Client: The target is a Nudix hydrolase domain-containing protein from Campylobacterales: MASLVKAYGIVPYYVKGDDIKILLCKSVASKDRWGCLKGTKTRNETAYECAKREFFEESSISVDVALFEEYFEQLNDDKDVGVWLVNFKNIENIEKYFINDTLKEQYLSWENSKVKFFSLNNLPKIKKKQQDLINEIKDFLKSKNLHH

The starting minibinder is: DEKYKLKMKIAKPDGQLIVRFYSPALNTEIFVVFKSSEDELIKKVKKIHEKADKKVQKNEGDDEKIKEVIDEMVEDLKELAKEYGAIEFRRKIR

Folding the sequences together gives this model.
Amino acid sequence: MASLVKAYGIVPYYVKGDDIKILLCKSVASKDRWGCLKGTKTRNETAYECAKREFFEESSISVDVALFEEYFEQLNDDKDVGVWLVNFKNIENIEKYFINDTLKEQYLSWENSKVKFFSLNNLPKIKKKQQDLINEIKDFLKSKNLHH
Amino acid sequence: DEKYKLKMKIAKPDGQLIVRFYSPALNTEIFVVFKSSEDELIKKVKKIHEKADKKVQKNEGDDEKIKEVIDEMVEDLKELAKEYGAIEFRRKIR
């Protein structure tokens, strides 16, 4: 059953050679688990608008909803999580926000201690309520890249 | 004490000025986006922050007074937003 609480976000990815990396965040409240940049939807916005707004609030990066690709979700008892993939090659000057795959400190929300790209072959510990979601994204991106 | 410091960071993406304030004592973030990033605006934001930060520290341990200080800072930022134009203004409790 879907939860009454719904959170939406964006999972950016990029491809470099045979490697695929996705952007994850570690909140200040979390000891060692990472998750998606997302937040709870408000009454006066669409899920797309929520994902864009929450991503901007957490990263300072504005992503046009026209760039949203495949959608993935995980239904949990207390909160449903839905995210769109975005290929960061489609965003001009995106590299200015990052150093060594890590979001520069000035762009980082106070909610998060770190925002970083991880190779799909070396993902960090994921929050339990997002583990299945990230596994599906990993499988999809690896399958997509093999048929590229 | 880090709990009673009012934190601030500034970013200037794409001609905008993004300012984030955080009060650990109240677990409260204030997020403001101005349409421009000119030096005079930045100086005014820094002065507003410095004034509020000193007042928060003076009221260490008094959450009600700290909330009053944050409310005053928000009003100062709203006046600045009227002068320079703001795209977004949000207050969040974490």

Where do they meet?

Consultant: The binder's four strands face a helical stretch of the target bearing Arg53, Phe56 and Glu57, and a segment from Glu105 to Glu111 that includes an exposed loop tryptophan, Trp110. All structures and outcomes here are computed, not measured.

Client: If the binder's fourth strand takes E88H, does it lose grip?

Consultant: No, its predicted grip tightens greatly. Glu88 sits near the target's Glu57, like charge against like. His88 instead hydrogen-bonds to Glu57 and rests against Arg53 and Phe56. Trading repulsion for a polar partner probably explains the gain. This becomes the best design so far.

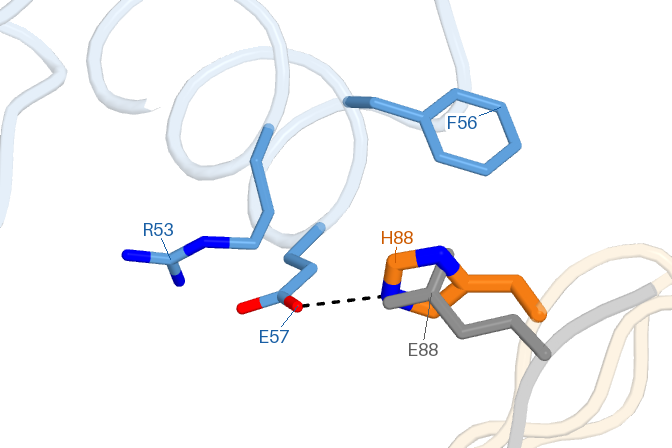
E88H beside the target's Arg53, Phe56 and Glu57, with the old side chain gray, the new one orange and target residues blue. The close-ups each come from a single predicted structure, whose polar contacts are dashed; the discussion ignores those that don't recur across predictions.

Client: Do I30V and I93V, in the third and fourth strands, compromise recognition?

Consultant: No, predicted recognition is about the same. Neither position holds a steady target contact before or after shortening. The changes are not kept.

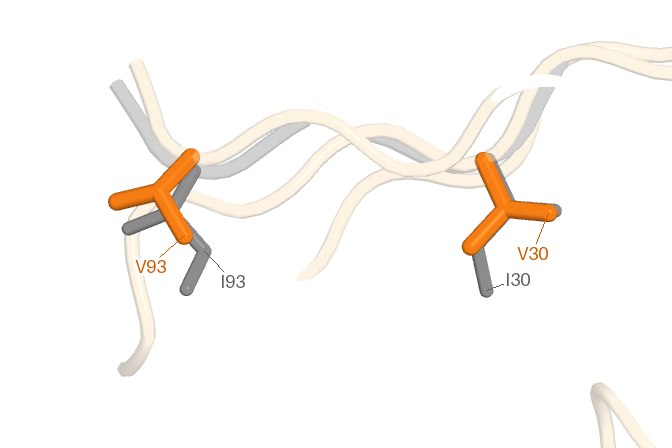
I30V and I93V, with no target residue close enough to draw.

Client: Does F31I, in the third strand, bind better or worse than the best design so far?

Consultant: Worse, by prediction. Phe31 lies against the target's Phe56 and Glu57, whereas Ile31 reaches only Glu57. A short, branched side chain seems a poor substitute for a ring beside Phe56. Phe31 stays.

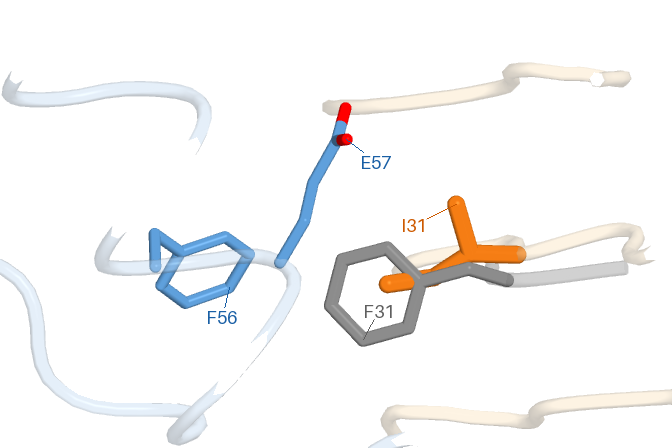
F31I beside the target's Phe56 and Glu57.

Client: Should the pair E40K and R94L be avoided?

Consultant: No, it strongly boosts predicted binding. Position 40, in the binder's first helix, makes no steady target contact either way. In the terminal loop, Arg94 touches the target's Glu111, while Leu94 also covers Trp110. Hydrophobic contact with that ring is a plausible cause, though neither change is isolated. Both join His88 in the best design so far.

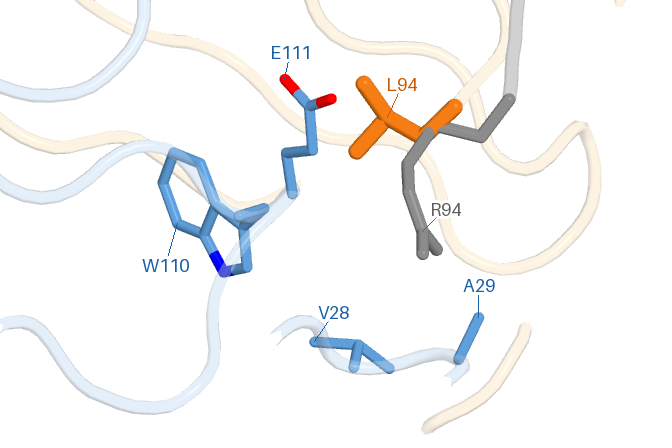
R94L with the target's Val28, Ala29, Trp110 and Glu111.

Client: Would K7P with E29D tighten or loosen the grip?

Consultant: Loosen it, the predictions say. In the first strand, Pro7 touches the target's Trp110 as Lys7 does. In the third, Glu29 nestles against Ser109 and Trp110, hydrogen-bonding to the serine and the tryptophan's backbone; the shorter Asp29 only grazes Trp110. Lost reach may be responsible, but proline can also disturb a strand. Neither is kept.

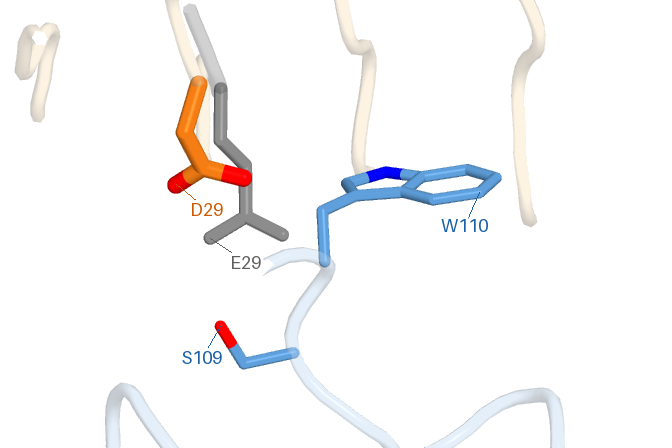
E29D beside the target's Ser109 and Trp110.

Client: Does a variant with I18L and F31Y lose grip?

Consultant: Yes, its modelled grip loosens. In the second strand, Ile18 only brushes the target's Ser60, while Leu18 meets Tyr107. Tyr31 keeps the ring contacts with Phe56 and Glu57 and adds a hydrogen bond to Ser60. These contacts don't explain the decline, and the pair is dropped.

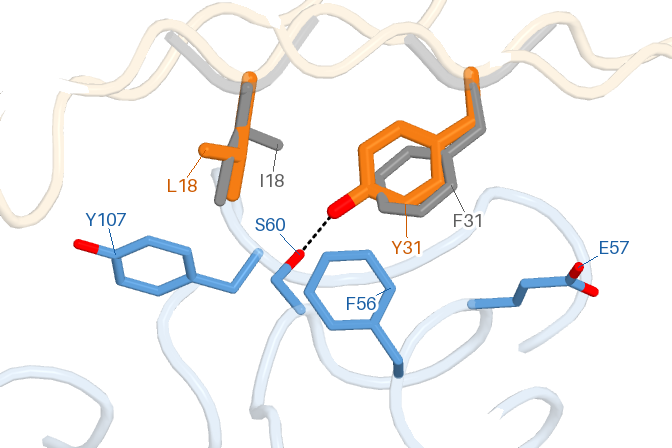
F31Y and I18L with the target's Phe56, Glu57, Ser60 and Tyr107.

Client: Does Y22K together with F31Y compromise recognition?

Consultant: Yes, severely in the prediction, which cannot place the binder reliably. Tyr22, in the second strand, normally leans on the target's Trp110. Since the previous variant still docks with Tyr31, I suspect the loss of that aromatic pairing, but the new contacts are unknown. Both are set aside.

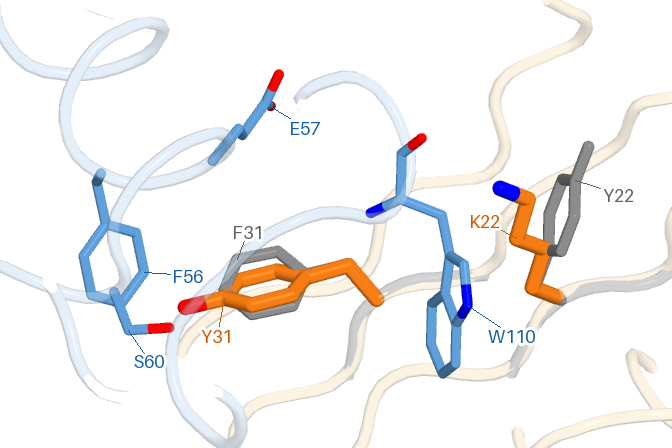
F31Y and Y22K, laid onto the earlier design's pose, with the target's Phe56, Glu57, Ser60 and Trp110.

Client: Is F31H with K92I better or worse than the best design so far?

Consultant: Far worse, as computed. His31 still touches the target's Phe56 and Glu57, though with a more polar ring. In the fourth strand, Lys92 forms a salt bridge with Glu111, whereas Ile92 merely skims Glu57. The binder's Arg20 also slips off Trp110. Either change could be responsible, and neither is kept.

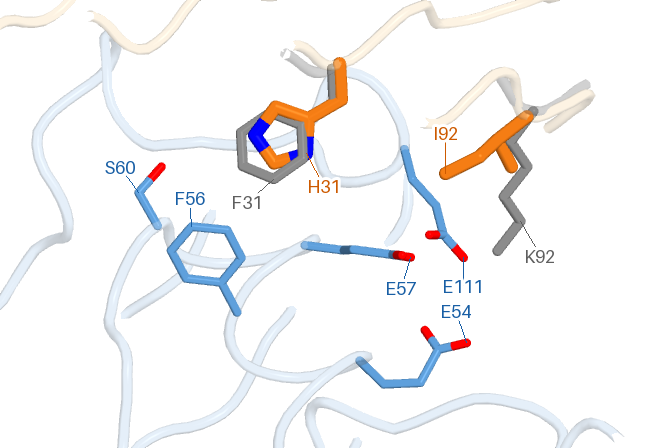
F31H and K92I with the target's Glu54, Phe56, Glu57, Ser60 and Glu111.

Client: Should M8Q with R90K be avoided?

Consultant: Not necessarily; the pair is predicted to be neutral. Position 8, in the first strand, hardly reaches the target's Trp110 either way. In the fourth, Lys90 preserves Arg90's salt bridge to Glu57, though near the like-charged Arg53. Either positive residue apparently serves. Met8 and Arg90 stay.

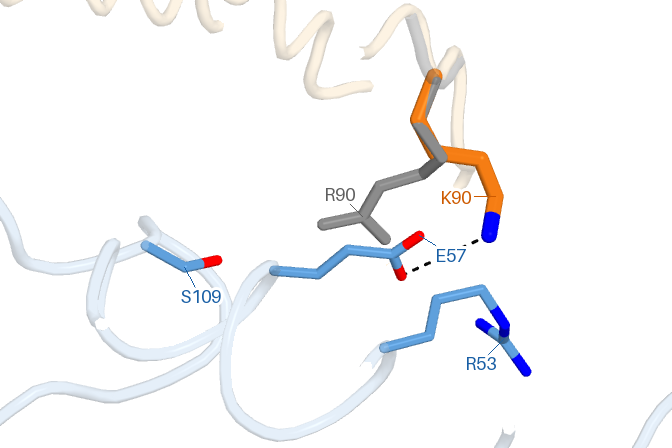
R90K with the target's Arg53, Glu57 and Ser109.

Client: Would I18A with F31Y tighten or loosen the grip?

Consultant: Loosen it, in the model. Ala18 loses even the faint touch on the target's Ser60, and the binder's Pro13 leaves Tyr107. Tyr31 again bonds to Ser60. Every Tyr31 variant falls short, hinting that burying its hydroxyl costs more than the bond repays, but it never appears alone. The pair is dropped.

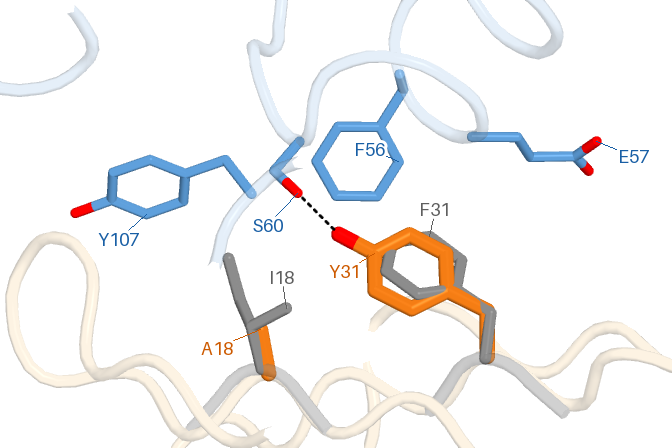
F31Y and I18A with the target's Phe56, Glu57, Ser60 and Tyr107.

Client: Does R91K, in the fourth strand, cost any grip?

Consultant: No, the expected grip stays about the same. Neither side chain steadily contacts the target, and the charge is conserved. Arg91 remains.

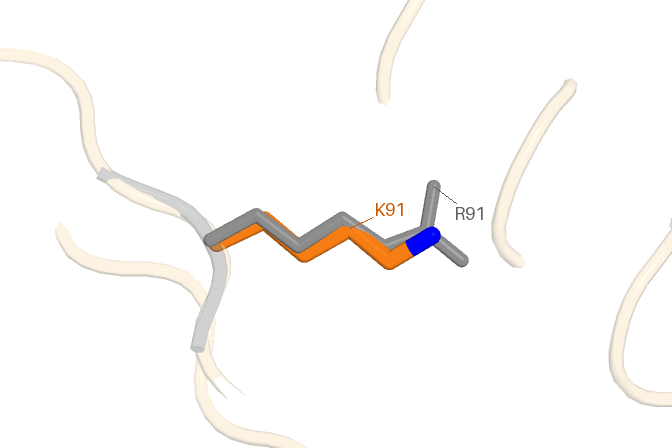
R91K, with no target residue near enough to draw.

Client: Do K9L and E29Q compromise recognition?

Consultant: Yes, predicted recognition suffers badly. Lys9, in the first strand, forms a salt bridge with the target's Glu105 and hydrogen-bonds to the backbone of Glu105 and Leu108. Leu9 still touches Glu105 and Trp110 but cannot make those bonds. Gln29 keeps Glu29's hydrogen bonds while losing its snug fit. The lysine looks the larger loss, though the pair can't prove it. Neither is kept.

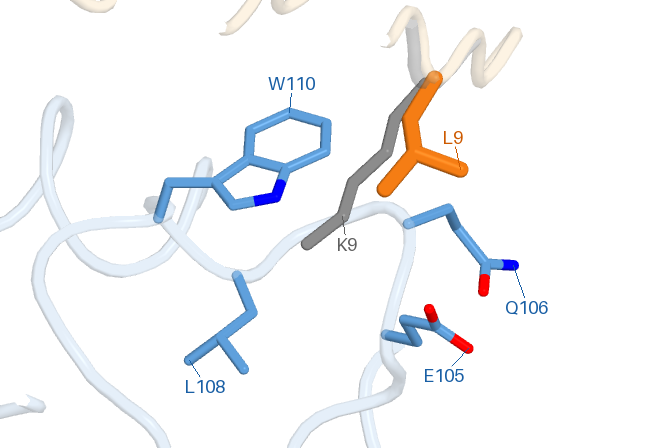
K9L with the target's Glu105, Gln106, Leu108 and Trp110.

Client: Does A11K, also in the first strand, bind better or worse?

Consultant: Far worse, according to the prediction. Ala11 fits against the target's Gln106 and Tyr107. Lys11 gains a hydrogen bond to Leu108's backbone but loses Tyr107, and the binder's Lys9 loses its salt bridge to Glu105. A long, charged side chain probably crowds its neighbor here. Ala11 stays.

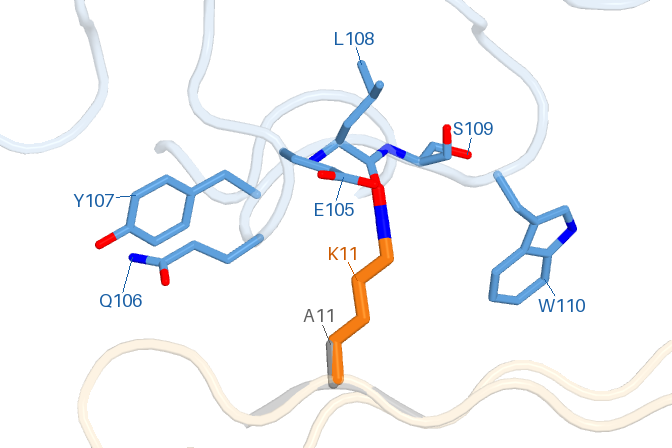
A11K, with the old binder laid onto the new pose, beside the target's Glu105 through Trp110.

Client: Should E29K be avoided?

Consultant: Yes, predicted binding drops sharply. Lys29 forms salt bridges with the target's Glu57 and Glu111 but abandons Glu29's hydrogen bonds to Ser109 and Trp110. The binder's Leu94 also loses Trp110. Holding that loop seems to matter more than matching the target's negative charge. Glu29 stays.

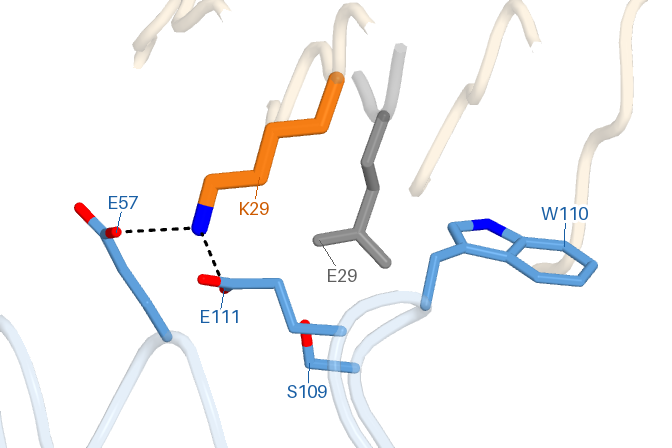
E29K with the target's Glu57, Ser109, Trp110 and Glu111.

Client: Would E29T with F31Q tighten or loosen the grip?

Consultant: Loosen it greatly, as modelled. Thr29 gives up the loop hydrogen bonds and scarcely reaches the target's Trp110, while Gln31 keeps Glu57 but loses Phe56. Both losses echo earlier variants, though their shares can't be separated. Neither is kept.

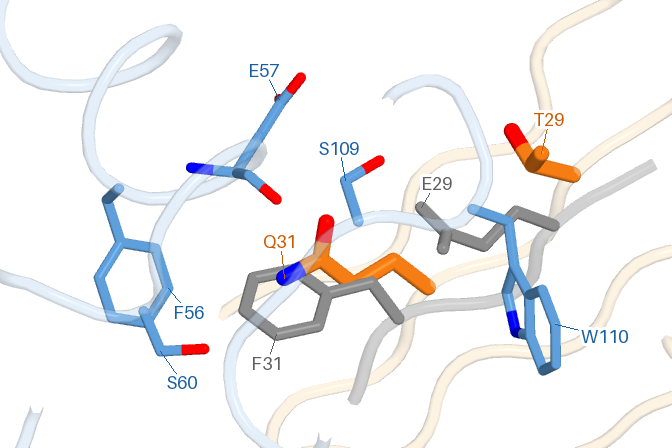
E29T and F31Q with the target's Phe56, Glu57, Ser60, Ser109 and Trp110.

Client: Which design is best overall?

Consultant: The one carrying E40K, E88H and R94L, predicted to bind far better than the start, with a confidently modelled interface: DEKYKLKMKIAKPDGQLIVRFYSPALNTEIFVVFKSSEDKLIKKVKKIHEKADKKVQKNEGDDEKIKEVIDEMVEDLKELAKEYGAIHFRRKIL

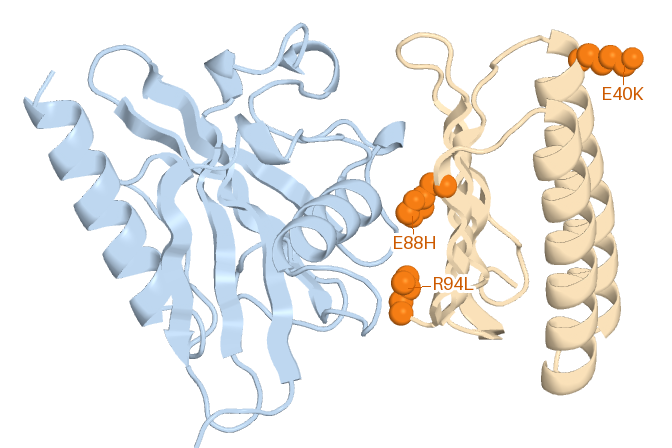
The final complex, target pale blue and binder pale orange, with side chains that differ from the start as orange spheres.

Client: What does this target want from a binder?

Consultant: The predictions favor surrounding the target's Trp110 with the binder's Tyr22, Leu94, Lys7 and Arg20, while Glu29, Lys9 and Arg20 hydrogen-bond to that segment and small Ala11 fits against Tyr107. At the target's helix, they favor Phe31 against Phe56, with His88 and a positive residue at 90 facing Glu57. Lys92 pairs with Glu111.

They disfavor an acid at binder position 88, lysine at 11 or 29, and isoleucine at 31. Paired changes also caution against shortening Glu29 or replacing Lys9, Tyr22 or Lys92. Conservative changes away from the interface make little predicted difference, and an added hydrogen bond or salt bridge is no guarantee of a gain.